Client: The target is the DUF4325 domain-containing protein from Treponema: MRGYNIMETLKIAECGNGYQYQGPRFDDLGPDSGEEFRDEYLIPWLKNNNNASELCVDFEGTVLFTPSFLEESFGGAIRKGFEIVRKIQFKNIPPDVKQQLAKYINKAKKQ

The starting minibinder is: PSPAEQAAILAKTTPEMIKITDEASDIIIKKEYDKYEAALKKVEAGIKKLQGLIVELAGNKAGVELLKALVSRLSYIEAKLQ

Co-folded model of the target and the binder:
């Protein structure tokens, strides 16, 4: 029940085709979109792990990081009411991309 | 080009192409129709450059895969601008 710190990890490489090349912001702009990742993988994972003590998203396998993909995925989840995104730890992400992602998360607000 | 030169070309080209696609996507999202023609020309120039690099770097399997992914991404945007 209580007594363990359970880290739940979402490995992006295991989601769909793996999002090796992060796509555009929205589905109608092309495949592998931030909208798709948000709605099909990120939000369901957050719902399934709403009681986890620590949450991690692991970018191992990602070759191309796209600012609009990241903002729509994580900022977009916050706009849909998933404030728990602010607690996510990120692994295997270049430091400059991680810093930019943190800015997106900080700026995003529930709509 | 040497392996080091190939890596430098890929590292320079990739953010350039992402910027082209993100700017064009923003034009589409905001319905700035007066900017479509200029955005389309930039996207078409990007595709031409990428296709040239695919030929130039043909021996670099990983690099060609990245370049093809970028072509696919720009091609989707190109279709939306037409």
């Amino acid at each position: 029940m209580r007594g363990y710190n359970i880290m739940e990890t979402l490995k992006i490489a295991e989601c769909g085709n793996g999002y090796q090349y992060q796509g555009p912001r929205f589905d109608d702009l092309g495949p592998d979109s931030g909208e798709e990742f948000r709605d099909e993988y990120l939000i369901p994972w957050l719902k399934n792990n709403n009681n986890a003590s620590e949450l991690c998203v692991d970018f191992e396998g990602t070759v191309l990081f796209t600012p609009s993909f990241l903002e729509e995925s994580f900022g977009g989840a916050i706009r849909k009411g998933f404030e728990i995104v602010r607690k996510i730890q990120f692994k295997n992400i270049p430091p400059d991309v991680k810093q930019q992602l943190a800015k997106y998360i900080n700026k995003a607000k529930k709509q | 080009p040497s392996p080091a030169e190939q890596a430098a070309i890929l590292a320079k080209t990739t953010p350039e192409m992402i910027k082209i696609t993100d700017e064009a996507s923003d034009i589409i999202i905001k319905k700035e129709y007066d900017k479509y023609e200029a955005a389309l020309k930039k996207v078409e120039a990007g595709i031409k450059k990428l296709q040239g690099l695919i030929v130039e770097l043909a021996g670099n399997k990983a690099g060609v895969e990245l370049l093809k992914a970028l072509v696919s991404r720009l091609s989707y945007i190109e279709a939306k601008l037409q």

Consultant: All structures and binding outcomes here are predicted from models of the complex, not measured.

Client: What does changing the binder's Tyr76 to Phe do to predicted binding?

Consultant: Nothing, near enough. Either ring, on binder helix 3, rests against the target's Leu29, Gly30 and Pro31, so the hydroxyl appears dispensable. The starting design remains the parent, the best so far and the base for further edits.

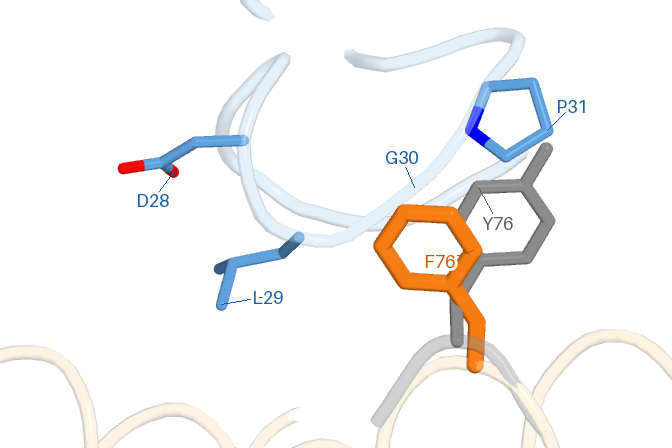
Tyr76 to Phe beside target Leu29, Gly30 and Pro31, with the old side chain gray, the new one orange and the target blue. Each close-up shows one of several predicted models, with close polar atoms joined by dashes; a bond that most other predictions lack is treated as absent in the text.

Client: Briefly, how do Asp22 to Ser and Ile77 to Lys together change binding?

Consultant: They erode predicted binding, and neither is kept. In the parent, Asp22 on helix 1 hydrogen-bonds to target Ser68, and Ile77 on helix 3 lies against target Leu29. The mutant cannot be placed reliably. Removing a carboxylate or putting a charge beside a leucine could each be responsible.

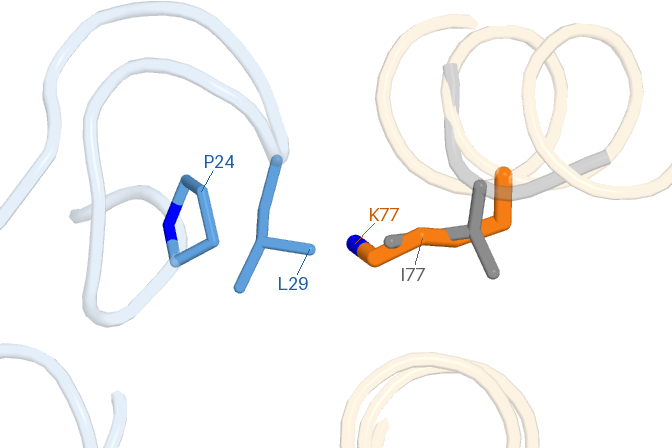
Ile77 to Lys, with target Pro24 and Leu29.

Client: Is the Arg73 to Ile mutant expected to keep, gain or lose binding?

Consultant: It is likely to lose a great deal, so Arg73 stays. From helix 3, the arginine meets target Gly23 and Thr66, hydrogen-bonding to Thr66 and the backbone of Gln22. With isoleucine, no dependable complex emerges. A short side chain that branches right beside the backbone may fit poorly between these target loops.

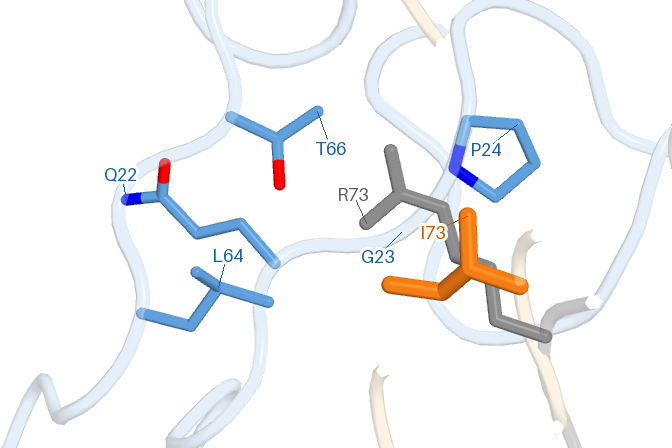
Arg73 to Ile among target Gln22, Gly23, Leu64 and Thr66.

Client: What is the short verdict on Arg73 to Lys?

Consultant: A large predicted improvement, and this becomes the parent. Lysine gives up the arginine's hydrogen bonds and only grazes target Gln22, Gly23, Pro24, Leu64 and Thr66, so the contacts do not explain the gain. Perhaps a slimmer, flexible side chain is easier to accommodate.

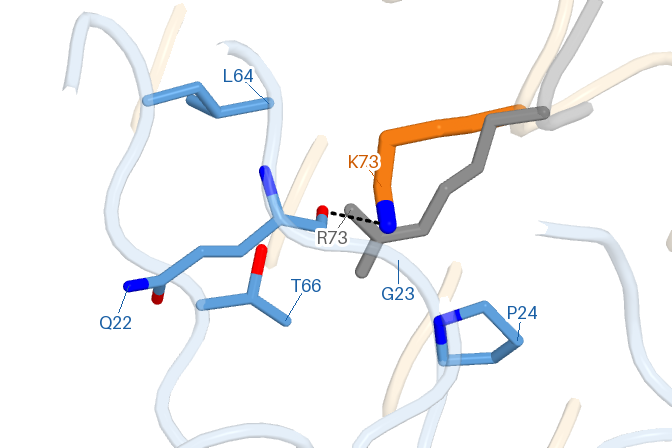
Arg73 to Lys among target Gln22, Gly23, Pro24, Leu64 and Thr66.

Client: How do Glu65 to Gln and Lys73 to Phe affect binding?

Consultant: They sharply weaken it in the prediction, and both are dropped. Binder position 65, on helix 3, just brushes target Tyr21 either way. Phe73 settles against target Gly23 and Pro24, but binder Leu70 loses its contact with target Leu64. The rigid ring may disturb neighboring packing, though the edits are not separated.

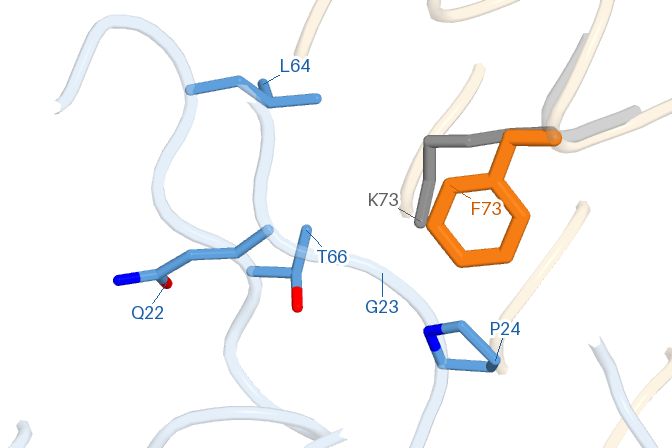
Lys73 to Phe, with target Gly23, Pro24 and Leu64.

Client: Should Gly59 to Asp keep, gain or lose binding?

Consultant: It is likely to keep it about level. This position lies in a binder loop, and neither residue makes lasting contact with the target, which probably explains the indifference. The parent retains glycine.

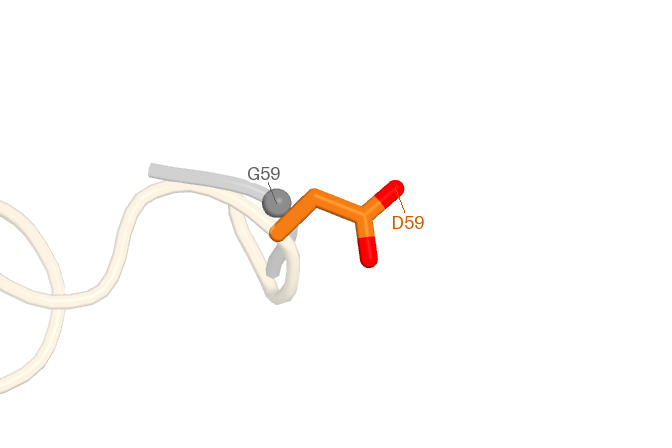
Gly59 to Asp, with no target residue near enough to be drawn.

Client: How would you sum up Asp22 to Glu with Tyr76 to His?

Consultant: A predicted improvement, and both edits carry forward. Asp22 offers only hydrogen bonding to target Ser68, whereas the longer Glu22 lies against Pro67 and Ser68 and bonds to both the side chain and backbone of the serine. Those residues begin a target helix, where exposed backbone NH groups generally welcome a carboxylate.

His76 covers target Gly30 and Pro31 as the tyrosine does. Elsewhere, binder Lys73 gains a hydrogen bond to target Thr66, while binder Lys80 loses one to the backbone of target Asp28. The glutamate is a plausible source of the gain, but cannot take sole credit.

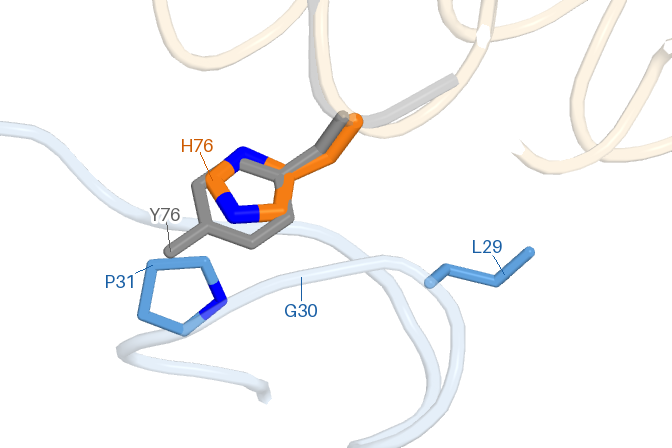
Tyr76 to His beside target Leu29, Gly30 and Pro31.

Client: What does Glu22 to Gln do to binding?

Consultant: It severely erodes predicted binding, so Glu22 stays. Glutamine is nearly the same size, yet it loses the hydrogen bonds to target Ser68 and only skims Pro67. Binder Leu70 also parts from target Leu64, and binder Lys73 loses its bond to target Thr66. This single edit suggests that the carboxylate helps seat the wider interface.

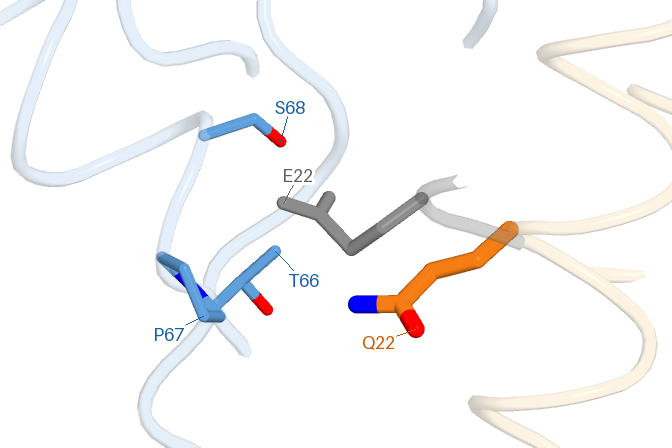
Glu22 to Gln, with target Thr66, Pro67 and Ser68.

Client: With Glu22 to Lys and Ile29 to Tyr, is binding expected to hold, rise or fall?

Consultant: It is likely to fall steeply, and the parent stands. The model finds no convincing arrangement for this mutant. Lysine reverses the charge facing target Ser68, while tyrosine adds bulk where Ile29, on helix 1, nestles against target Phe26 and Leu29. Losing the carboxylate may be enough, so the tyrosine cannot be judged separately.

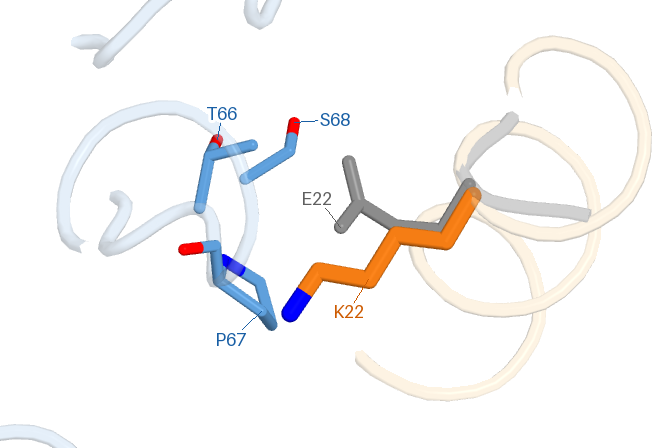
Glu22 to Lys, laid onto the parent's pose near target Thr66, Pro67 and Ser68.

Client: Your verdict on Ser25 to Trp with Lys73 to Tyr?

Consultant: A large predicted decline, and neither edit survives. In the parent, Ser25 on helix 1 lightly contacts target Leu29, while Lys73 rests on target Leu64 and hydrogen-bonds to Thr66 and the Gln22 backbone. The mutant's placement is uncertain. Either large ring could crowd the interface.

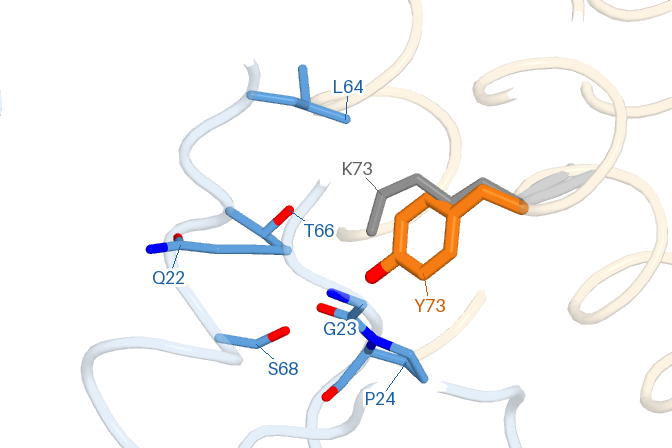
Lys73 to Tyr, laid onto the parent's pose near target Gln22, Leu64 and Thr66.

Client: How does Lys73 to Glu change binding?

Consultant: It badly undermines predicted binding, so lysine stays. The model yields no trustworthy complex. Glutamate cannot donate a hydrogen bond to the backbone carbonyl of target Gln22 as lysine does, and a negative charge beside that oxygen and target Leu64 is probably unwelcome.

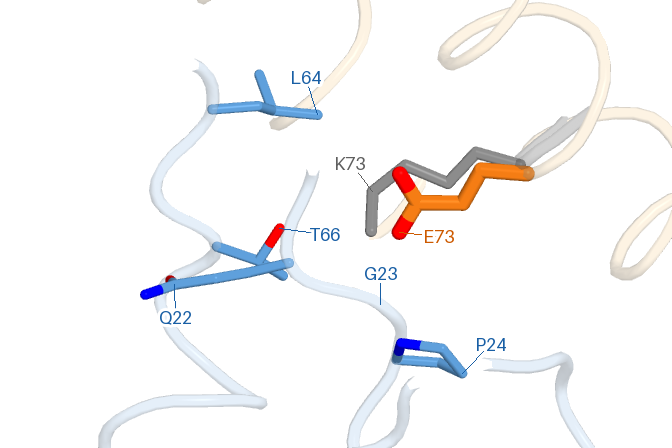
Lys73 to Glu, laid onto the parent's pose near target Gln22, Leu64 and Thr66.

Client: Take Ile18 to Val, Lys19 to Ala, Thr21 to Phe and Lys73 to Leu together. Is binding expected to hold, rise or fall?

Consultant: It is likely to rise, and all four enter the parent. On helix 1, Phe21 reaches target Pro24, whereas the threonine has no stable contact; aromatic rings often stack well on proline. Val18 only brushes target Leu64, Phe65 and Pro67, loosening the isoleucine's contact with Leu64 and Pro67. Binder position 19 stays clear of the target either way.

Leu73 trades the lysine's hydrogen bonds and Leu64 contact for a fit against target Gly23. Binder Lys80 regains its bond to the backbone of target Asp28, while binder Ile28 leaves target Leu29. New nonpolar packing may outweigh the losses, but no edit is isolated. Evidently position 73 can do without a positive charge in this setting.

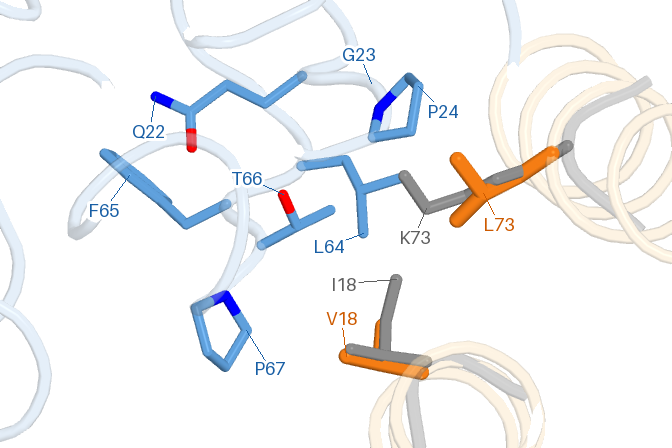
Lys73 to Leu and Ile18 to Val, with target Gly23, Leu64, Phe65 and Pro67.

Client: What is the short answer for Thr14 to Ile with Glu22 to Thr?

Consultant: A large predicted decline, and both are discarded. The parent's Thr14, on helix 1, makes only glancing contact with target Leu64, and the mutant has no reliable placement. Thr22 lacks the charge and reach that glutamate brings to target Ser68, making it the likelier cause.

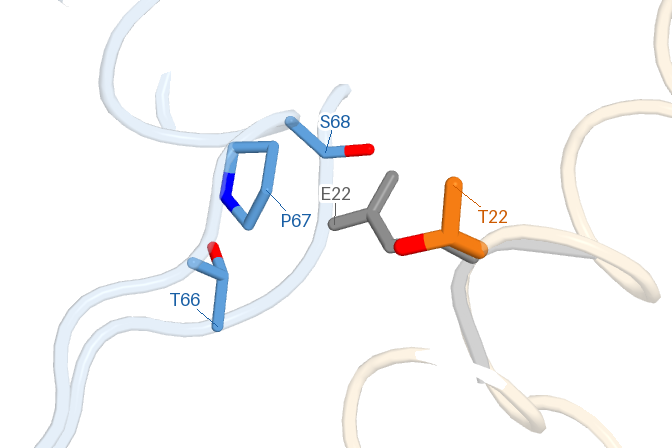
Glu22 to Thr, laid onto the parent's pose near target Thr66, Pro67 and Ser68.

Client: How do Glu22 to Phe, Glu65 to Ile, His76 to Tyr and Lys80 to Tyr change binding?

Consultant: They greatly reduce predicted binding, and none is kept. No dependable complex emerges. Phe22 cannot supply glutamate's hydrogen bonds to target Ser68, and Tyr80 replaces the helix 3 lysine that bonds to the backbone of target Asp28. The other edits seem less suspect: Glu65 merely grazes target Tyr21, and Tyr76 already fits against target Gly30 and Pro31 in earlier parents.

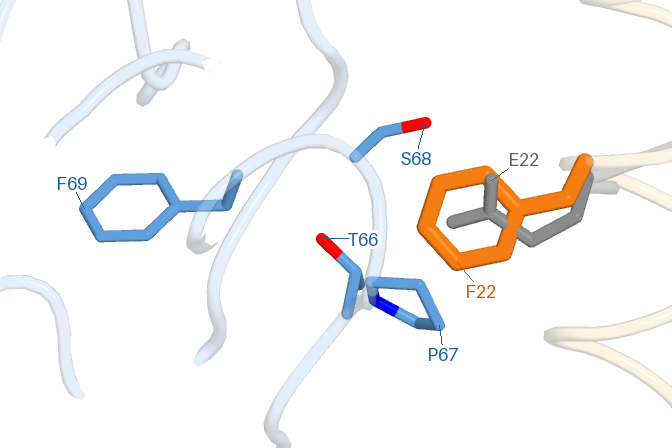
Glu22 to Phe, laid onto the parent's pose near target Pro67, Ser68 and Phe69.

Client: Would Glu22 to Gln, Glu65 to Tyr, Ala69 to Val and Ile77 to Val keep, gain or lose binding?

Consultant: They are likely to lose much of it, so the parent is unchanged. The model cannot settle on a placement. Tyr65 and Val69 add bulk on helix 3 near target Tyr21, which the parent's Ala69 rests against, and Val77 shortens the side chain meeting target Leu29. Gln22 alone is very costly in an earlier parent, so little follows about the others.

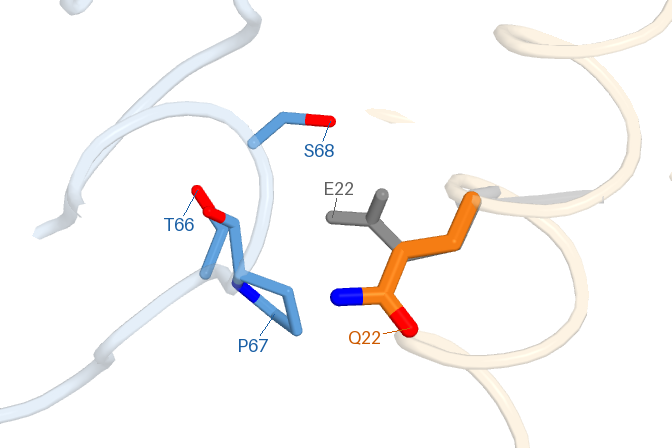
Glu22 to Gln, laid onto the parent's pose near target Thr66, Pro67 and Ser68.

Client: How would you sum up Phe21 to Leu with Leu73 to Asp?

Consultant: A large predicted decline, and neither is retained. The binder loses the ring lying on target Pro24 and gains a carboxylate where leucine meets target Gly23, with no credible complex resulting. The aspartate echoes the poor outcome of Glu73, although losing the ring may contribute.

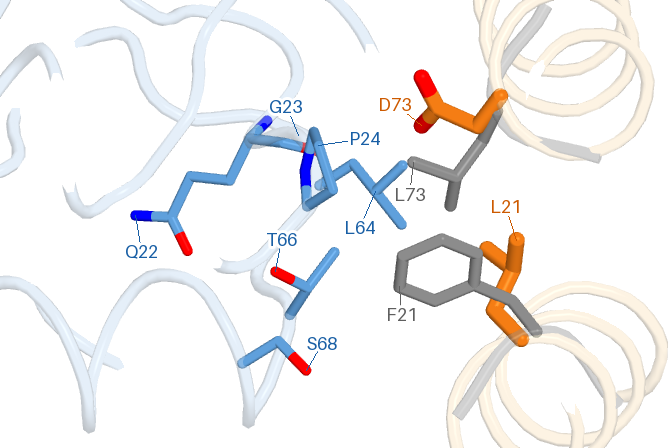
Leu73 to Asp and Phe21 to Leu, laid onto the parent's pose near target Gly23, Pro24 and Thr66.

Client: Which design comes out best overall?

Consultant: The current parent, which has a confidently modeled interface and is predicted to bind far better than the start. It carries Ile18 to Val, Lys19 to Ala, Thr21 to Phe, Asp22 to Glu, Arg73 to Leu and Tyr76 to His.

Its sequence is: PSPAEQAAILAKTTPEMVAIFEEASDIIIKKEYDKYEAALKKVEAGIKKLQGLIVELAGNKAGVELLKALVSLLSHIEAKLQ

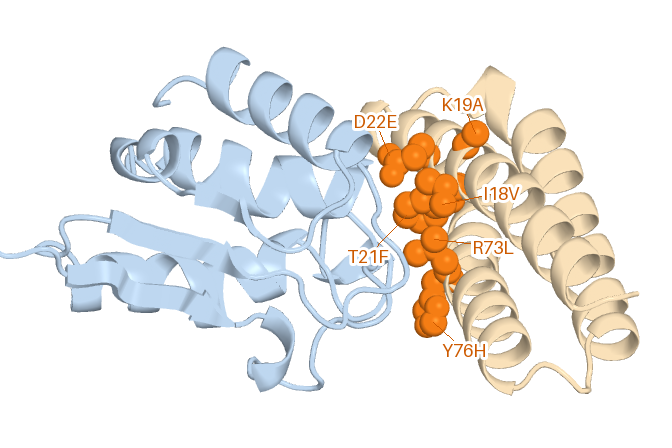
The whole final complex, with the target pale blue, the binder pale orange and side chains that differ from the start as orange spheres.

Client: What does this target want from a binder?

Consultant: The predictions favor a carboxylate at binder position 22, with glutamate reaching the side chain and backbone of target Ser68. Every mutant without an acid there fares worse, even with glutamine. At binder position 73, facing target Gly23, they favor lysine or, with its accompanying edits, leucine. Both are fairly slim and unbranched beside the backbone. Avoid isoleucine and acids there, and probably aromatic rings, though those appear only alongside other edits.

Around these positions, the favored design is largely nonpolar. Binder Phe21 covers target Pro24, binder Leu66 and Ala69 meet target Tyr21, and binder Leu66 and Leu70 meet target Leu64. Binder Ile29 and Ile77 flank target Leu29, with Ile29 also reaching target Arg25 and Phe26. Binder position 76 accepts any of the rings tried against target Gly30 and Pro31, and binder Lys80 adds a hydrogen bond to the backbone of target Asp28.